Nanobody replacements against a TlpA family disulfide reductase

Our target is a TlpA family protein disulfide reductase from Thiotrichales: MLVKLFSLAKTLFLSIITATVLSTAANAFTDFDSKQTTIEDEIGNGKWTIVEVWASDCGACRAHMPDMVKFDGKLDNVRVLGIALDGQPGKAAAQDMIDEYKMPFKNILSNPIEMNAWMELNAEEGLIGTPTFMIFNPEGKLTALQPGILPTTSLVKYIEANS

We start from this nanobody, numbered sequentially along its chain: QVQLVETGGGLVQPGGSLRLSCTASGFTFSLYFMTWYRQAPGKQRELVAVIGQGGILTNYTDSVRGRFTISRDNTKNMVYLQMNSLKPEDTAVYYCNVLSGTSWGQGTQVTVSS

A model of the two together, with the target as the first chain:
């Protein structure tokens, strides 16, 4: 055996690991002031977070939205977060709906492809359509996922049973 | 039971066009986002385009944006993909589905070659 190692420089392919700064696609998740944001920043902060995934061309979303507007703020340890799937091309339409219903809660702008990808990774469920509800506990753990309309009386019962 | 039947594929030269159609049954079509996926030889199935329930909200992967157009007709339970400016890398079997569907049709072959 020989202790002396002659470097075969080829065995160390120091491929330059370009740290690709993956600019997260600028349009994946933003607030309505065009600032980058994340869903993770909005959960796990000591409150239950009720996420409603919606779109401005969604009839069921529009029909249910007055109930969600009334529900927000009814329980001290609960907040609502909206995610509009209209994408950058539909941002104005999403904003119009926010204004029309006087939504009192924060909204994030995204699109169906990015929302589906996030849900597959973080919820192990894909996006079906809108509305879709996700319930996160105060520690930020997803505890329920409901495609379709979720009556706010059911939300109250669920949170009370799990608090 | 969910059934998805894709048609409209074929052999086309680069720069050509094809229009794909999908007939869906076994679920309440108008309540779902509808999608086109494709699977090239040796690759995983990938999402290509999605359309919302109202038929207005659309989104596309970057590789097809501006060349492909997804549309739907809720009265006929149909979803379409208009493919223009086709390139060899668009060669694949194309499938329609709901966004997270687990039931698949046979798909329709699109081949783009010179």
């Amino acid at each position: 055996m020989l202790v002396k190692l002659f470097s075969l420089a080829k065995t160390l392919f120091l491929s330059i690991i370009t740290a690709t700064v993956l600019s997260t696609a600028a349009n994946a998740f933003t607030d309505f002031d065009s600032k980058q944001t994340t869903i993770e920043d909005e959960i796990g902060n000591g409150k239950w977070t009720i996420v409603e995934v919606w779109a401005s061309d969604c009839g069921a979303c529009r029909a249910h939205m007055p109930d969600m507007v009334k529900f927000d703020g009814k329980l001290d340890n609960v907040r609502v977060l909206g995610i509009a799937l209209d994408g950058q091309p539909g941002k104005a339409a999403a904003q119009d709906m926010i204004d029309e219903y006087k939504m009192p809660f924060k909204n994030i702008l995204s699109n169906p492809i990015e929302m589906n990808a996030w849900m597959e990774l973080n919820a192990e469920e894909g996006l079906i359509g809108t509305p879709t509800f996700m319930i996160f506990n105060p520690e930020g753990k997803l505890t329920a996922l409901q495609p379709g309309i979720l009556p706010t009386t059911s939300l109250v019962k669920y949170i009370e049973a799990n608090s | 039971q969910v059934q998805l039947v894709e048609t409209g594929g074929g052999l086309v030269q680069p720069g050509g066009s094809l229009r794909l159609s999908c007939t869906a049954s076994g679920f309440t079509f108008s309540l779902y986002f509808m999608t086109w996926y494709r699977q090239a030889p040796g690759k995983q199935r990938e999402l290509v385009a999605v359309i919302g329930q109202g038929g207005i909200l659309t989104n596309y992967t970057d590789s097809v944006r501006g060349r492909f157009t997804i549309s739907r007709d809720n009265t006929k339970n149909m979803v379409y993909l208009q493919m223009n400016s086709l390139k060899p890398e668009d060669t694949a079997v194309y499938y329609c589905n709901v966004l997270s569907g687990t039931s698949w049709g046979q798909g329709t072959q699109v081949t783009v070659s010179s």

Every structure and every verdict on binding here comes from computation, with no experiment behind it.

The first mutant of the binder is Leu99→Trp + Ser100→His, and it ranks worse than the start. In the original CDR3, Leu99 rests against the target's Asn116 and Leu127, while Ser100 hydrogen-bonds to Asn116. The mutant cannot be placed reliably on the target, so crowding by the larger rings is only a guess.

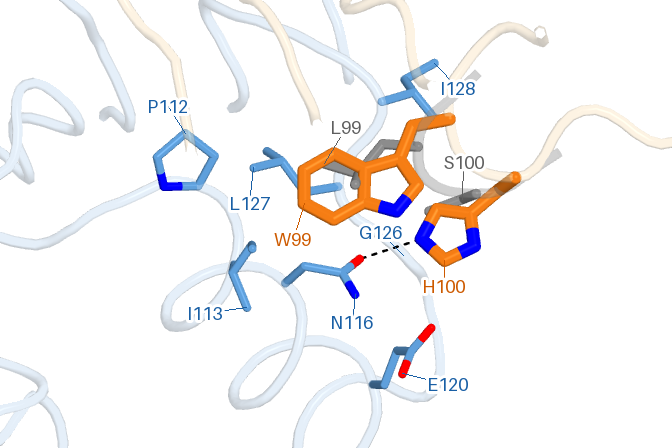
Leu99→Trp + Ser100→His, with old side chains in gray, new ones in orange, and target residues including Asn116 and Leu127 in blue. Here and below, any dashes link polar atoms that lie close in one sampled model; a bond that most other predictions lack is treated as absent in the text.

With Phe33→Pro + Leu99→Ser, the modelled interface deteriorates. Phe33, in CDR1, lies among the target's Leu85, Pro112, Leu127, Gly129 and Thr130, and its backbone hydrogen-bonds to that of Ile128. Both replacements give up nonpolar surface, a plausible cost, but the new contacts are uncertain.

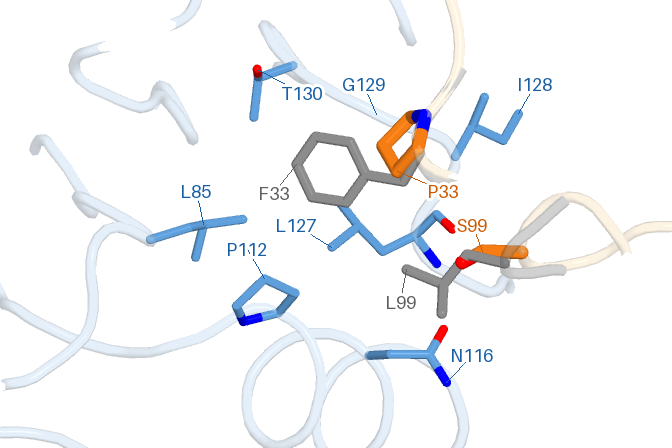
Phe33→Pro + Leu99→Ser, laid onto the earlier design's pose, near target Leu85, Pro112, Asn116 and Leu127.

Tyr32→His + Phe33→Val gives a predicted loss. Tyr32 ordinarily leans on the target's Ile128, and no dependable arrangement emerges for the mutant. Valine may be too short to fill the space of the phenyl ring, though the histidine could also be responsible.

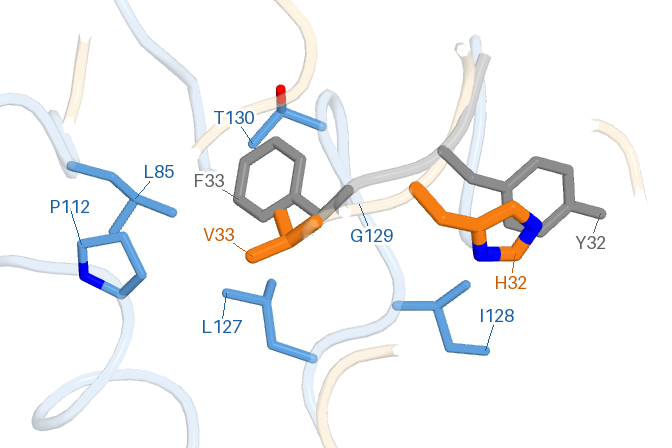
Tyr32→His + Phe33→Val beside target Leu85, Pro112, Leu127 and Ile128.

Leu57→Ala, on its own, ranks worse. This CDR2 leucine touches the target's Leu85, Asp86 and Pro112, and its backbone hydrogen-bonds to the target's Asp57. The mutant's position is unresolved, but alanine offers the same backbone, so the missing side-chain packing is the likely cause.

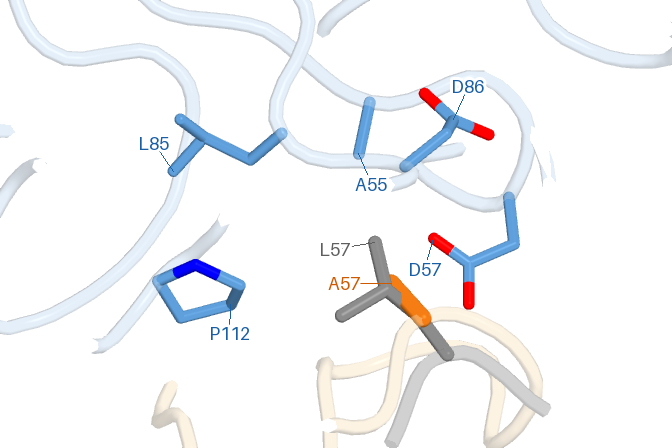
Binder Leu57→Ala with target Asp57, Leu85, Asp86 and Pro112.

For Phe33→Trp + Leu99→Glu, we get a predicted loss. Both original residues contact the target's Leu127, and neither new one can be located with confidence. Tryptophan may be too bulky, or glutamate may put a charge against nonpolar surface.

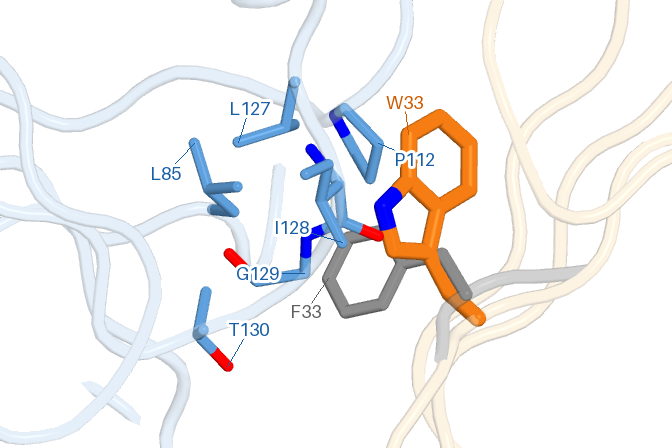
Phe33→Trp, laid onto the earlier design's pose, among target Leu85, Pro112 and Leu127.

Ile56→Asn + Ser100→Asn leaves the ranking about level. Ile56 only grazes the target's Asp57, whereas Asn56 sits against it and makes a backbone hydrogen bond. Asn100 keeps the bond to target Asn116, touches Gly126 and bonds to the backbone of Leu127. However, the binder's Tyr32, Val50 and Leu99 lose contact with Ile128, Ile113 and Asn116, respectively. New polar contacts seem to be offset by lost packing, and the start remains the current lead.

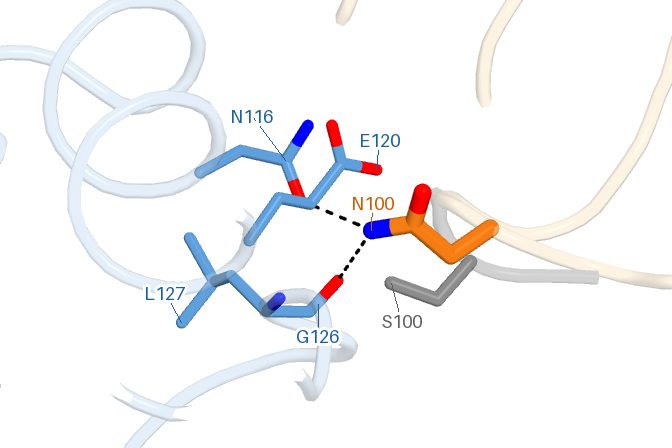
Ser100→Asn near target Asn116, Glu120, Gly126 and Leu127.

Leu99→Phe brings a large predicted gain. Phenylalanine keeps leucine's contacts with the target's Asn116 and Leu127 and, in this model, also reaches Pro112, although the binder's Ser100 loses its hydrogen bond to Asn116. A broad nonpolar ring probably covers this patch more fully. This mutant becomes the current lead.

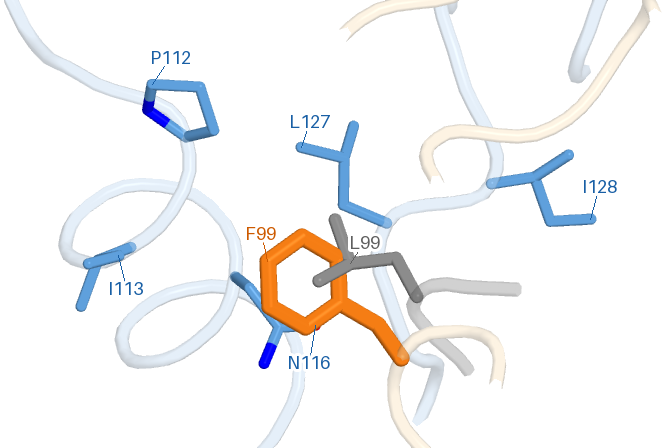
Leu99→Phe beside target Pro112, Asn116 and Leu127.

Tyr32→Gln + Asn59→Lys ranks far worse than the current lead. Beforehand, Tyr32 meets the target's Ile128, and Asn59 in CDR2 lies against Asn111 and Ile113. A long, charged lysine may fit poorly there, but without a trustworthy complex we cannot assign the loss to either replacement.

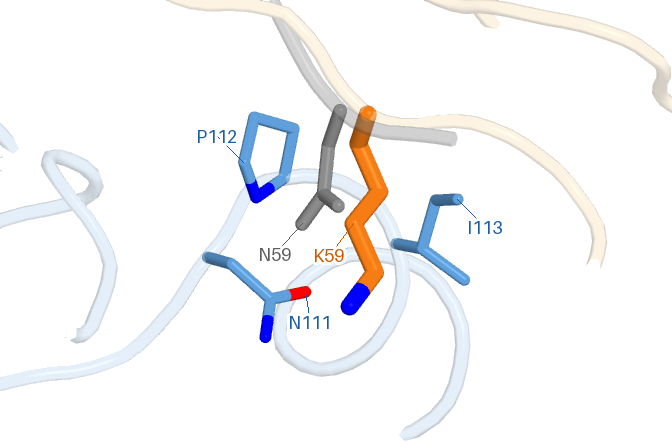
Asn59→Lys with target Asn111, Pro112 and Ile113.

Under Gln53→Leu + Phe99→Leu, the modelled interface deteriorates sharply. Gln53 touches the target's Gly129 and hydrogen-bonds to the side chain and backbone of Thr130. Leucine's side chain cannot make those bonds, and the favorable ring at 99 is gone too. Both may matter, though the mutant's own contacts are unknown.

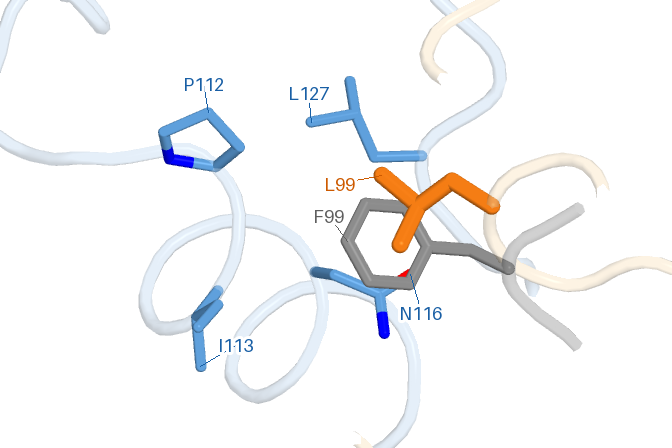
Phe99→Leu near target Pro112, Ile113, Asn116 and Leu127.

With Gly54→Ser + Asn59→Ser, the modelled interface improves. Gly54 hardly reaches the target's Asp57, while Ser54 hydrogen-bonds to it, a natural pairing of hydroxyl and carboxylate. Ser59 stays against target Ile113 and exchanges Asn111 for Pro112. Either could account for the gain, and both serines join Phe99 in the current lead.

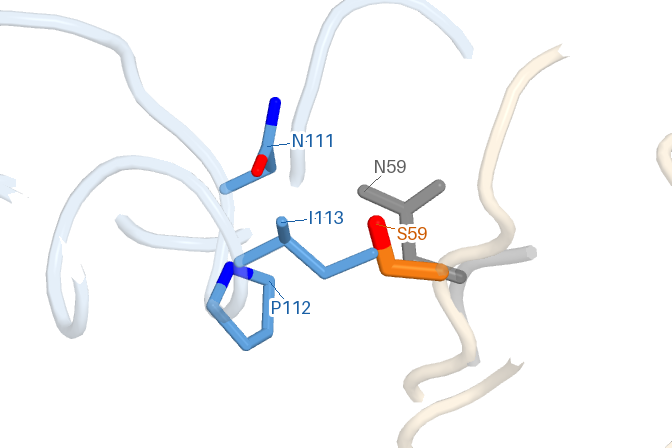
Asn59→Ser beside target Asn111, Pro112 and Ile113.

Phe33→Asn + Val50→Ile produces a large predicted loss. A small polar amide replaces the ring lying among the target's Leu85, Pro112 and Leu127, and isoleucine adds bulk where Val50 already meets Pro112 and Ile113. Lost packing and crowding are both plausible, but the model settles on no convincing placement.

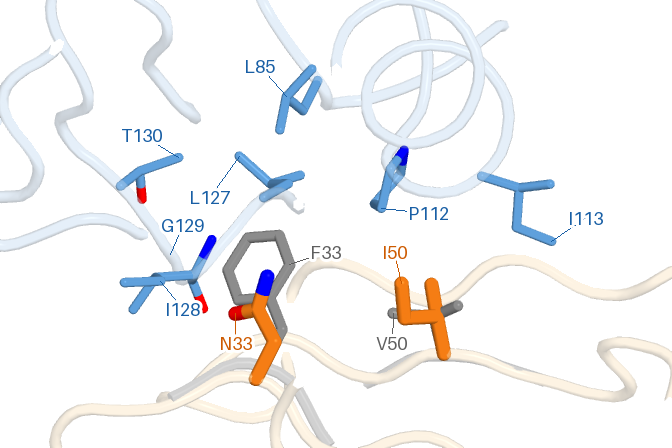
Phe33→Asn + Val50→Ile, laid onto the earlier design's pose, with target Leu85, Pro112, Ile113 and Leu127.

Next comes Ser54→Arg + Phe99→Gln, which ranks far worse. Arg54 trades serine's bond to the target's Asp57 for one to that residue's backbone, and touches Cys58. Gln99 hydrogen-bonds to target Asn116 but leaves Leu127, while the binder's Gln53 loses its Gly129 contact and its bond to the Thr130 side chain. The fit appears to suffer in both CDR2 and CDR3.

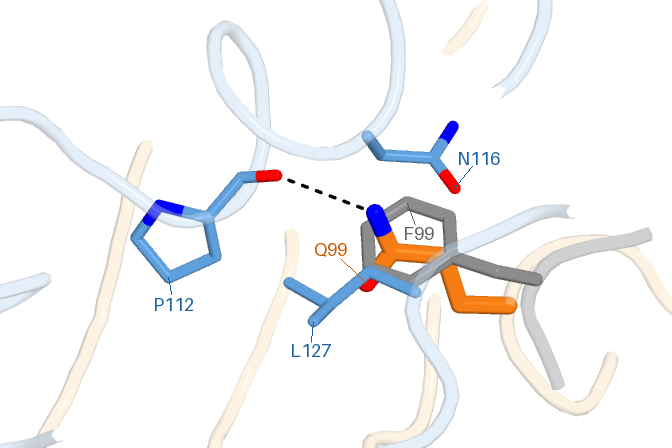
Phe99→Gln near target Pro112, Asn116 and Leu127.

From Ile56→Val + Leu57→Arg comes a large predicted loss. In the current lead, Ile56 rests on the target's Asp57, and the binder's Leu57 lies against Leu85, Asp86 and Pro112. Despite the nearby acids, arginine may be a poor substitute for that packing. This is tentative, since valine arrives with it and the mutant's geometry is unreliable.

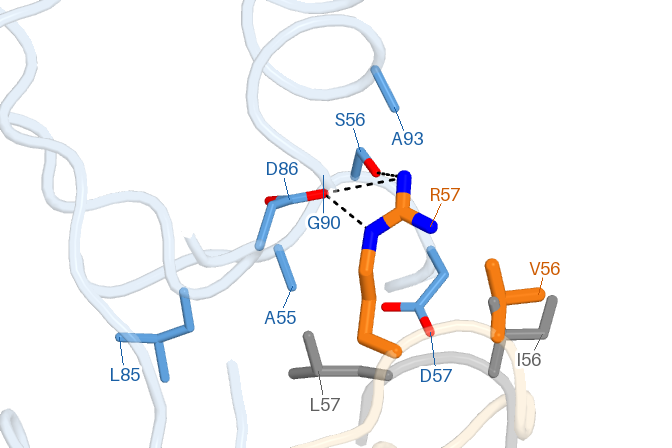
Binder Ile56→Val + Leu57→Arg with target Ala55, Asp57, Leu85 and Asp86.

Ser59→Asn + Phe99→Leu ranks far worse. Asn59 returns to the target's Asn111 and Ile113, and Leu99 touches Asn116 and Leu127 just as phenylalanine does. The binder's Ser100 regains its bond to Asn116, while Gln53 slips off Gly129. These contacts explain little of so large a drop, but Ser54, the only remaining difference from the start, evidently cannot sustain the predicted gains alone.

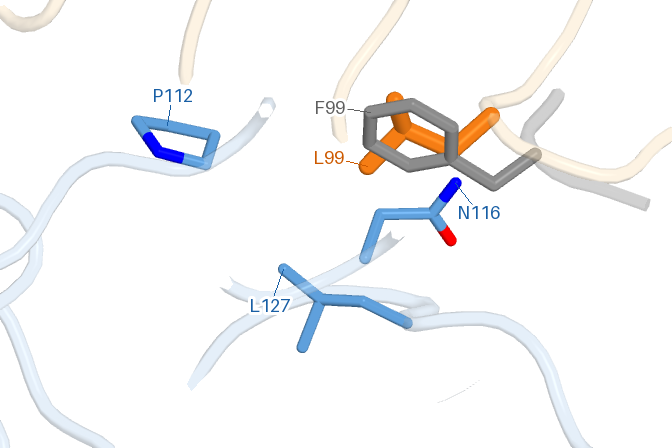
Phe99→Leu beside target Pro112, Asn116 and Leu127.

With Phe99→His alone, the modelled interface deteriorates greatly. Histidine gives up the target's Asn116 and Leu127 and merely brushes Ile128. Elsewhere, the binder's Phe33 gains packing against Ile128, and Gln53 loses Gly129. An aromatic ring is apparently not enough when it is smaller and more polar.

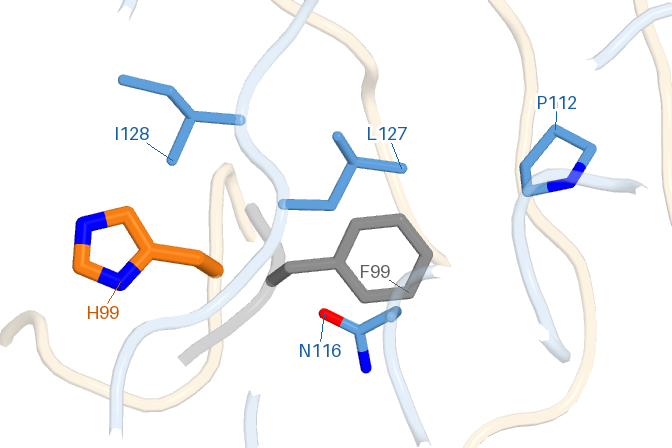
Phe99→His with target Pro112, Asn116, Leu127 and Ile128.

Phe99→Gln by itself ranks worse. Glutamine touches and hydrogen-bonds to the target's Asn116, and the binder's Phe33 picks up packing on Ile128, but these seem not to repay the lost contact between position 99 and Leu127. The drop is smaller than with Ser54→Arg + Phe99→Gln, suggesting that arginine adds its own cost in that pair.

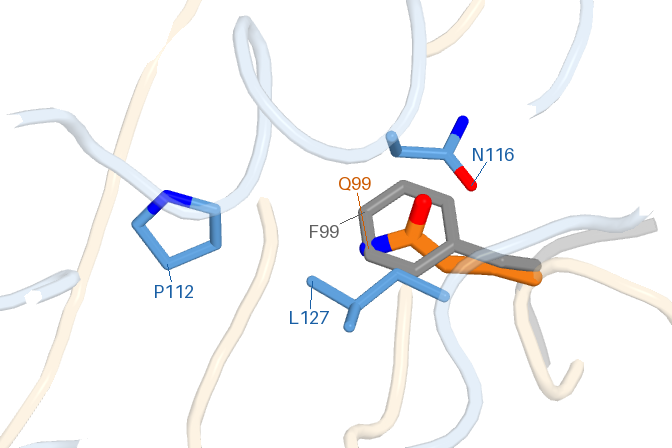
Phe99→Gln beside target Pro112, Asn116 and Leu127.

Leu31→Glu + Tyr32→Arg yields a predicted gain. Leu31 only skims the target's Ile128 and Gly129, and Glu31 skims just Ile128. Arg32 lies against Ile128 as tyrosine does, perhaps using the nonpolar stem of its side chain. The contacts do not explain the improvement, and both replacements pass into the current lead.

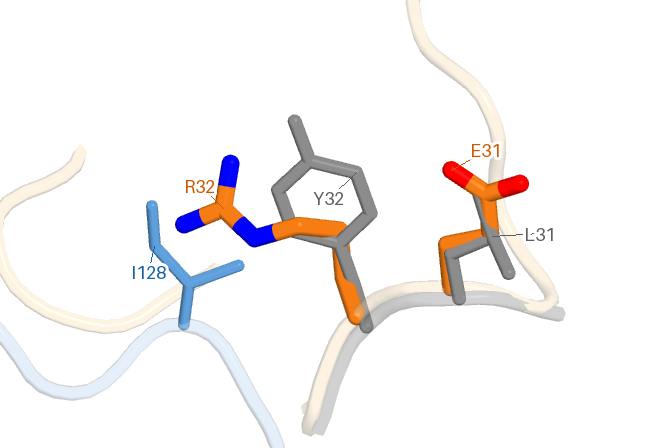
Leu31→Glu + Tyr32→Arg next to target Ile128.

The best design overall carries Leu31→Glu + Tyr32→Arg + Gly54→Ser + Asn59→Ser + Leu99→Phe. It ranks far better than the start, and its interface is predicted with confidence.

Here is its sequence: QVQLVETGGGLVQPGGSLRLSCTASGFTFSERFMTWYRQAPGKQRELVAVIGQSGILTSYTDSVRGRFTISRDNTKNMVYLQMNSLKPEDTAVYYCNVFSGTSWGQGTQVTVSS

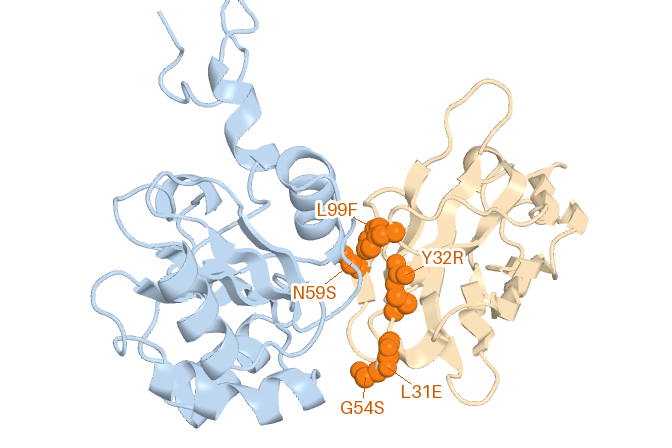
The whole final complex, with the target in pale blue, the binder in pale orange, and side chains that differ from the start as orange spheres.

So what does this target want from a binder? The predictions favor nonpolar cover for its Leu85, Pro112, Ile113 and Leu127, supplied by the binder's Phe33, Leu57 and Phe99, with Leu47 and Val50 alongside. The evidence is clearest at 99, where phenylalanine outranks leucine, histidine and glutamine, and at 57, where leucine outranks alanine. Every mutant lacking Phe33 also ranks worse, although each carries another replacement.

Around that center, the predictions favor serines at binder positions 54 and 59, and Glu31 with Arg32, each supported as a pair. In the final model, Arg32 leans on the target's Ile128, while polar side chains supply hydrogen bonds: Gln53 to the backbone of target Thr130, Ser54 to Asp57, and Ser100 to Glu120 and the backbone of Gly126.

The predictions disfavor shrinking the central nonpolar side chains or making them polar and, less certainly, placing long, positively charged residues at 54, 57 or 59. They favor keeping the nonpolar packing intact and adding hydrogen bonds only where it survives.